Target, chorismate mutase from Alphaproteobacteria: MKKCRTLNEVRKNIDTIDNQIVKLLIKRSSFVLQATYFKTKKSQLIDRRRIGKIIDRVRSIAKKNKLEPIIAEKIFRRMIDQFIALETKEFSRINKKR

Starting binder: SSEEEMSRIRAIAAYNSAQQLLSKLSSASSSLQSQLEAALKRQKSISSSSSEEELEAVKREGENLRAQLVEELEEEEEEEEEEEEESSSSQ

The predicted pose of the binder on its target:
Amino acid sequence: MKKCRTLNEVRKNIDTIDNQIVKLLIKRSSFVLQATYFKTKKSQLIDRRRIGKIIDRVRSIAKKNKLEPIIAEKIFRRMIDQFIALETKEFSRINKKR
Amino acid sequence: SSEEEMSRIRAIAAYNSAQQLLSKLSSASSSLQSQLEAALKRQKSISSSSSEEELEAVKREGENLRAQLVEELEEEEEEEEEEEEESSSSQ
């Protein structure tokens, strides 16, 4: 882990990380949109068992790496909410009546 | 461009979903199987030099085929549900 000498240096490193996070969100978005094509019923848009497995996994990763698990959980729950909203719009578009 | 990449991703997902839906149908017509095969060949012929119009047309074709297969699967499920109700009521 790089040790920074100034606040400006810290912020530059954070900016680099934020860019990487956004690139990962873009990639995740593409898979969420692909998943939507395999869903034919609205009841499939919110999979609470899958959400629970994701949260359990990210909490475990955080704990093993000395990050408070609640930080990972709250961020991922908010992210999943946004991707469900995205998926709902896509579902409506691809399953529109002729 | 970013829009072209999303169209390509959607087209691929539409065709892959259509293939999976076809495999779930118990009595899919040979016409739908032939249409999907032809559409898949057109999707595979898309290159980086393909126009945005070509990408959009392939995407729409895949989504239309998927929509037809969804409708047939829903009809098949409705027929199975009605058959179960008739069988139950006959006792």

All structures and outcomes here are computed predictions; none comes from an experiment.

## Step 1

Q: What does Asn16Tyr + Ser17Ile do to the starting binder?

A: The modelled interface deteriorates sharply, so the start remains the running best. On the binder's first helix, Asn16 grazes target Phe38, while Ser17 lies against target Tyr37 and Phe38 and hydrogen-bonds to the Tyr37 backbone. Isoleucine's side chain cannot make that bond, a possible reason the variant cannot be placed reliably.

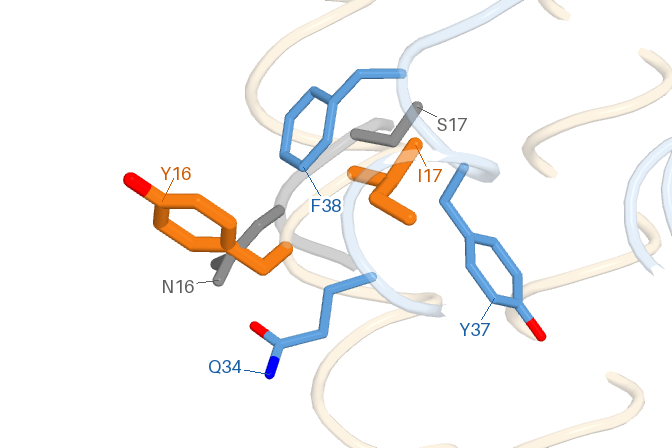
Ser17Ile + Asn16Tyr overlaid on the earlier pose, with old side chains gray, new ones orange, and target Gln34, Tyr37 and Phe38 blue. Throughout, dashed lines are the polar contacts of just the one model drawn; the text follows the consensus of the predictions, so the two can differ.

## Step 2

Q: How does Gln20His + Leu21Phe fare, further along that helix?

A: It is favored by the calculation and becomes the running best. Binder His20 keeps glutamine's contact with target Phe38, and Phe21 rests against target Phe38 and Thr40, where leucine only brushed Thr40. Added aromatic packing may outweigh the loss of binder Ser17's hydrogen bond and binder Glu77's salt bridge to target Lys41.

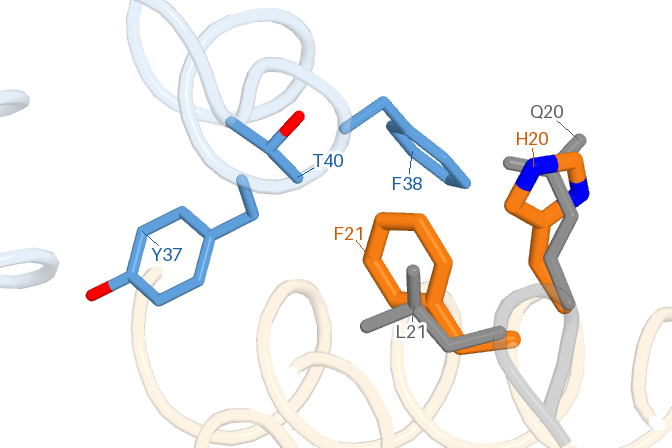
Leu21Phe + Gln20His beside target Tyr37, Phe38 and Thr40.

## Step 3

Q: What follows from Asn16Ala + Lys59Arg?

A: The prediction is essentially unchanged, and neither change is kept. Binder residue 16 still only skims target Phe38. On the binder's third helix, arginine at 59 leaves a positive charge near target Arg93, just as lysine did.

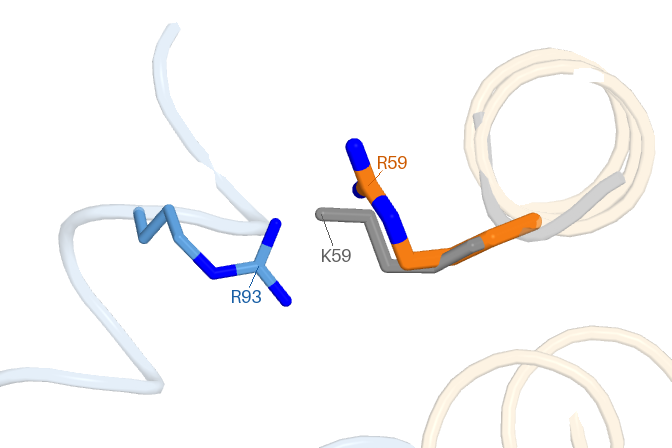
Lys59Arg near target Arg93.

## Step 4

Q: How does the calculation treat Ile9Ser + Arg66Thr?

A: The pair is strongly disfavored and is dropped. Binder Ile9 has only glancing contact with target Ser30 and Gln34, but binder Arg66 hydrogen-bonds to target Asn95 and the backbone of Tyr37 and Lys39. No dependable arrangement emerges, plausibly because threonine cannot reach those partners.

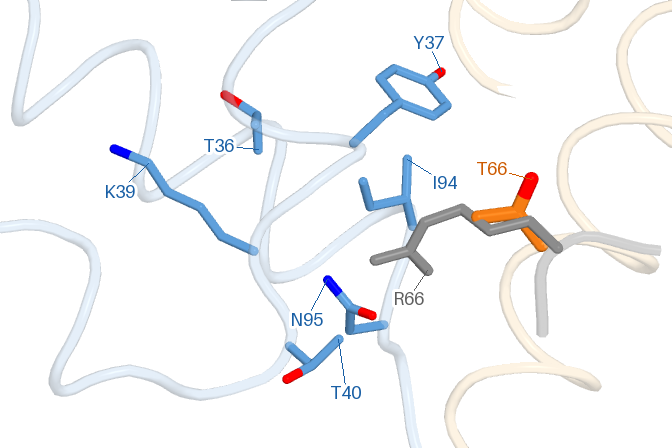
Arg66Thr overlaid on the earlier pose, near target Tyr37, Lys39 and Asn95.

## Step 5

Q: What happens with Ala13Asp + Ser17Lys?

A: These changes are expected to hurt badly, and the running best stands. Binder Ala13 fits against target Gln34 and Tyr37, and binder Ser17 against target Tyr37 and Phe38. Burying charges on this largely aromatic surface is probably costly, and the variant's placement becomes uncertain.

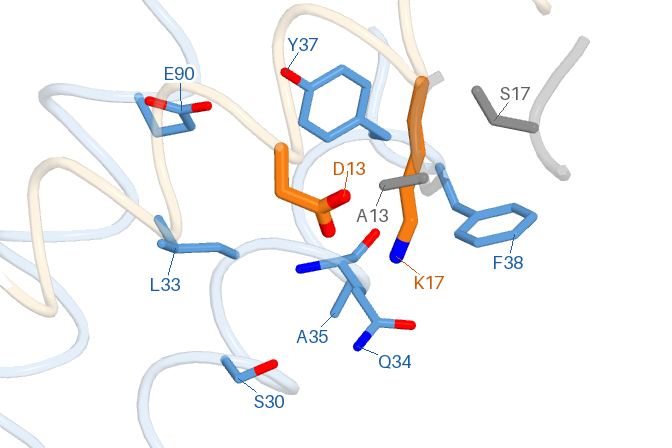
Ala13Asp + Ser17Lys superimposed on the earlier pose, with target Gln34, Tyr37 and Phe38.

## Step 6

Q: Where does Arg10Glu + Ser17Asp lead?

A: The modelled interface deteriorates severely, so both changes are discarded. Binder Arg10 lies against target Tyr37 and forms a salt bridge with target Glu90, which glutamate would likely repel. Aspartate at binder position 17 would also bring charge against the target's rings. The variant has no trustworthy pose in which to check either idea.

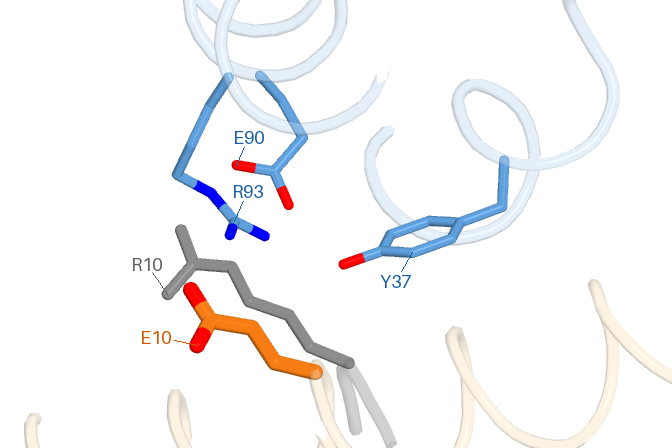
Arg10Glu overlaid on the earlier pose, with target Tyr37, Glu90 and Arg93.

## Step 7

Q: What is the effect of Ala13Thr + His20Val?

A: The calculation heavily disfavors it, leaving the running best in place. Binder Ala13 meets target Gln34 and Tyr37, and binder His20 meets target Phe38; the variant's contacts cannot be assigned. Both replacements branch close to the backbone, which suits helices poorly and may disturb the fit.

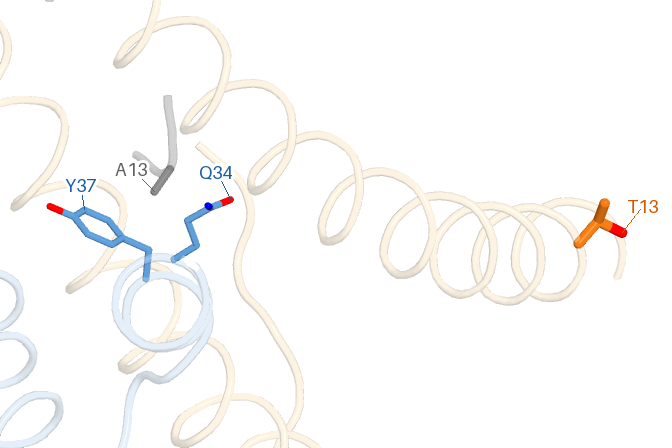
Ala13Thr set onto the earlier pose, beside target Gln34 and Tyr37.

## Step 8

Q: How does Arg10Met + Ala13Gly compare with the running best?

A: It is expected to hurt and is not adopted. Binder Met10 contacts target Leu33 and Tyr37 but gives up the salt bridge to Glu90, a plausible cost. Binder Gly13 retains only faint contact with target Gln34 and Tyr37, while binder Ile9 settles against target Ser30.

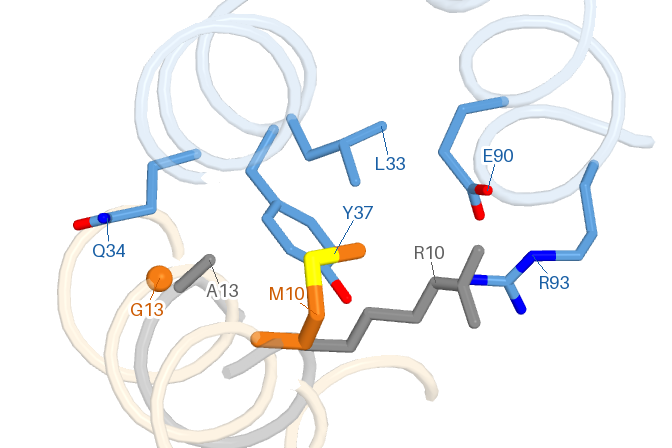
Arg10Met + Ala13Gly with target Leu33, Gln34, Tyr37 and Glu90.

## Step 9

Q: What comes of Ala14Ser + Arg66Glu?

A: A large deterioration in the modelled interface rules the pair out. Binder Ala14 and Arg66 both lean on target Tyr37. Serine adds polarity there, and glutamate cannot donate arginine's hydrogen bonds to the target backbone. Either could explain why the binder finds no clear position.

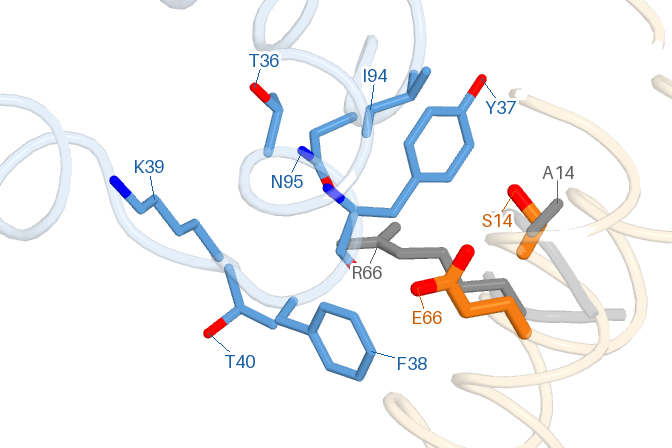
Arg66Glu + Ala14Ser overlaid on the earlier pose, near target Tyr37, Lys39 and Asn95.

## Step 10

Q: And Arg10Lys + Arg66Tyr?

A: This is strongly disfavored, and the binder keeps both arginines. Lysine preserves the charge facing target Glu90 but lacks arginine's flat end group, while tyrosine is unlikely to reproduce the hydrogen bonds to target Tyr37, Lys39 and Asn95. With the variant's placement unresolved, these remain inferences.

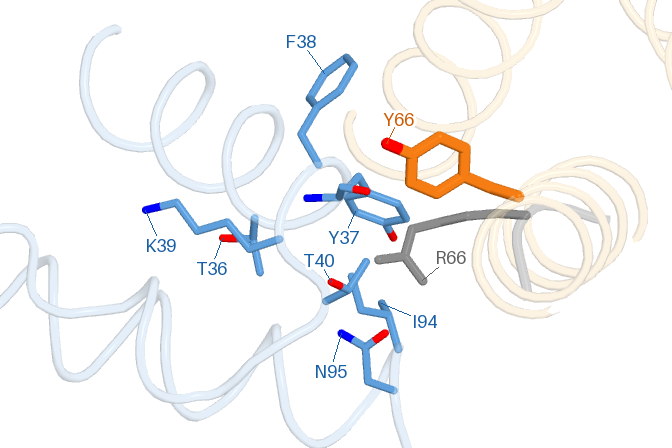
Arg66Tyr superimposed on the earlier pose, with target Tyr37, Lys39 and Asn95.

## Step 11

Q: What does Ala13Gly + Asn16Ala bring?

A: The modelled interface improves, making this the running best, with His20 and Phe21 retained. Binder Gly13 loses most of its contact with target Gln34 and Tyr37, but Ala16 sits against target Phe38, which asparagine only grazed. Binder Ile9 gains packing with target Ser30, and binder Ser17 recovers its hydrogen bond to the target's Tyr37 backbone. Smaller side chains may let the helix settle closer. Both changes appeared earlier in pairs that brought no gain, so context seems to matter.

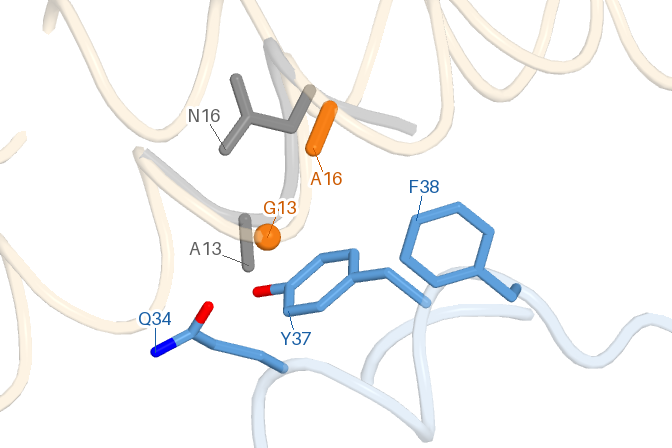
Ala13Gly + Asn16Ala beside target Gln34, Tyr37 and Phe38.

## Step 12

Q: How does the design respond to Gly13Leu + Glu63Asp?

A: The pair is expected to hurt greatly and is set aside. Binder Leu13 reaches target Leu33, Gln34 and Tyr37, but binder Met6 and Ile9 lose their packing around target Leu33 and Ser30. Binder Glu63 hydrogen-bonds to target Tyr37 and pairs with target Arg93; aspartate, apparently too short, does neither. Binder Glu77's restored salt bridge to target Lys41 does not compensate.

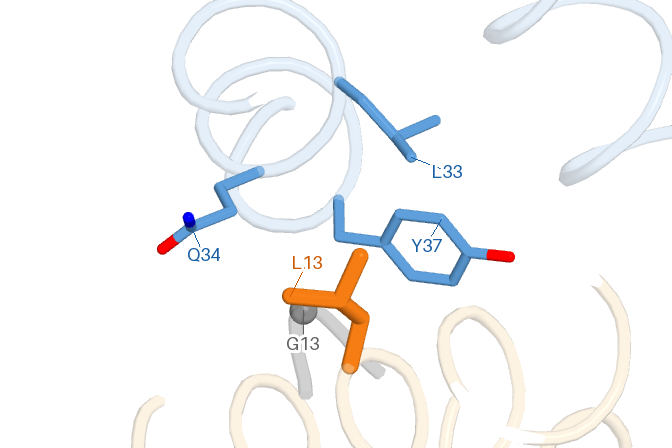
Gly13Leu with target Leu33, Gln34 and Tyr37.

## Step 13

Q: What about Ile12His + Gly13Trp?

A: The calculation disfavors it, so the running best holds. Binder Trp13 spreads across target Ser30, Leu33, Gln34 and Tyr37, yet His12 loses isoleucine's contact with target Gln34, and binder Met6 and Ile9 again lose their packing. Bulk at 13 seems to gain contacts at its neighbors' expense.

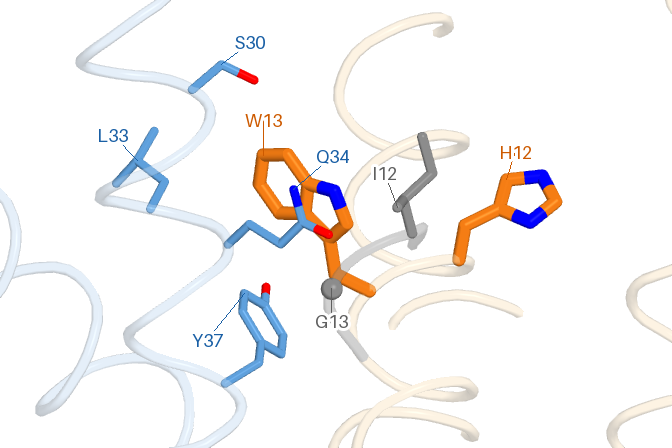
Gly13Trp + Ile12His with target Ser30, Leu33, Gln34 and Tyr37.

## Step 14

Q: How does His20Leu + Phe21Tyr turn out?

A: The modelled interface deteriorates steeply, and neither change survives. Binder His20 and Phe21 both contact target Phe38, with Phe21 also meeting target Thr40. Losing the histidine ring or accommodating a new hydroxyl might spoil that fit, but there is no credible pose to show which.

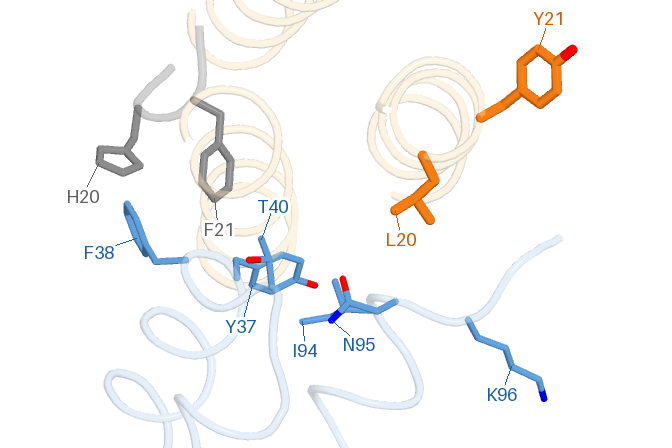
Phe21Tyr + His20Leu overlaid on the earlier pose, near target Tyr37, Phe38 and Thr40.

## Step 15

Q: What results from Arg10Met + Arg60Glu?

A: It is disfavored and left behind. Binder Met10 still touches target Tyr37 but forfeits the Glu90 salt bridge, while binder residue 60 has no lasting target contact in either form. Binder Ala16's packing and Ser17's hydrogen bond also vanish. Together with step 8, this suggests that methionine is a poor substitute at 10.

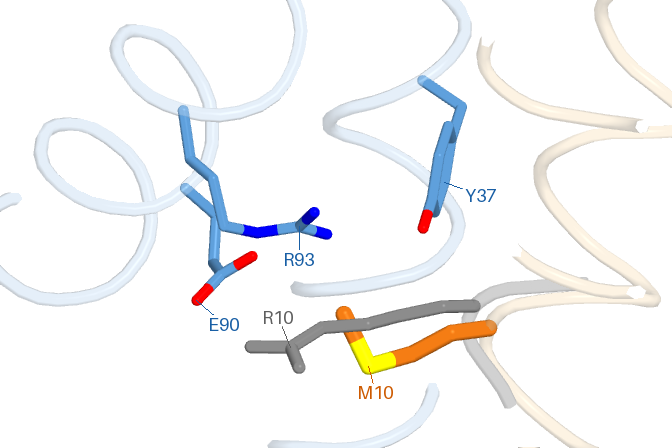
Arg10Met beside target Tyr37, Glu90 and Arg93.

## Step 16

Q: What does the calculation make of Ala16Thr + Glu63Phe?

A: It disfavors the pair by a wide margin, and the running best stays. Threonine may crowd target Phe38 where alanine fits, and phenylalanine cannot supply glutamate's polar bonds to target Tyr37 and Arg93. How the variant would sit is unclear.

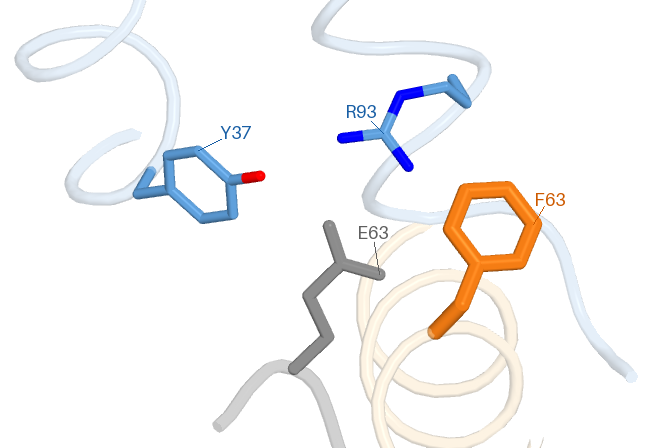
Glu63Phe set onto the earlier pose, with target Tyr37 and Arg93.

## Step 17

Q: How does Phe21Val + Arg60Phe fare?

A: It is expected to hurt severely and is not carried forward. The variant cannot be positioned with confidence. Since binder Arg60 makes no consistent target contact, the likelier cause is valine's inability to span target Phe38 and Thr40 as phenylalanine does.

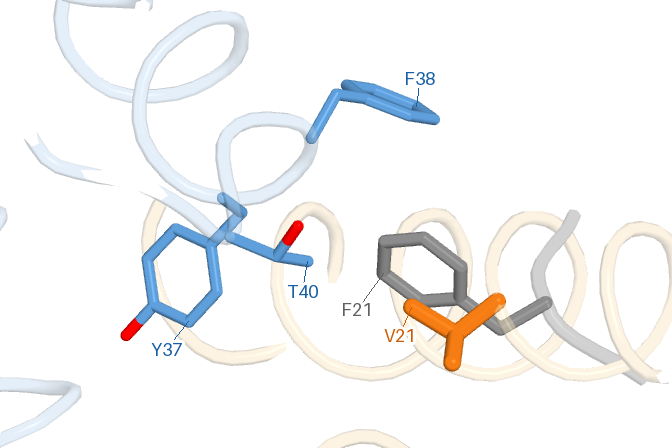
Phe21Val near target Tyr37, Phe38 and Thr40.

## What this target wants

The best design overall, strongly favored over the start by the calculation, carries Ala13Gly + Asn16Ala + Gln20His + Leu21Phe: SSEEEMSRIRAIGAYASAQHFLSKLSSASSSLQSQLEAALKRQKSISSSSSEEELEAVKREGENLRAQLVEELEEEEEEEEEEEEESSSSQ

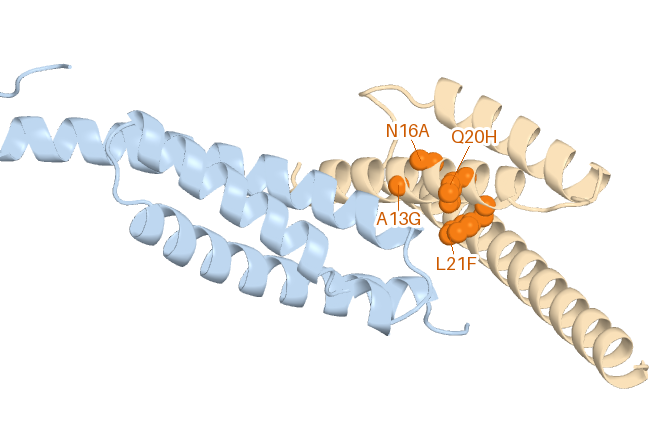
The final complex, with the target pale blue, the binder pale orange and side chains that differ from the start as orange spheres.

The confidently predicted interface centers on target Tyr37 and Phe38. Because changes came in pairs, preferences at single positions are inferred.

On the binder's first helix, the predictions favor small residues in the middle: Gly13, Ala14, Ala16 and a Ser17 that bonds to the target backbone. Larger binder residues flank them, with His20 and Phe21 on target Phe38, Arg10 paired with target Glu90, and nonpolar Met6, Ile9 and Ile12 covering target Ser30, Leu33 and Gln34.

On the third helix, they favor long polar side chains: Glu63 to reach target Tyr37 and Arg93, and Arg66 to bond with the target backbone and Asn95. Binder Val70 adds packing against target Thr40.

They disfavor designs that put bulk, branching or charge at binder positions 13 and 17, replace Arg10, Glu63 or Arg66, or disturb His20 and Phe21, even with chemically similar residues.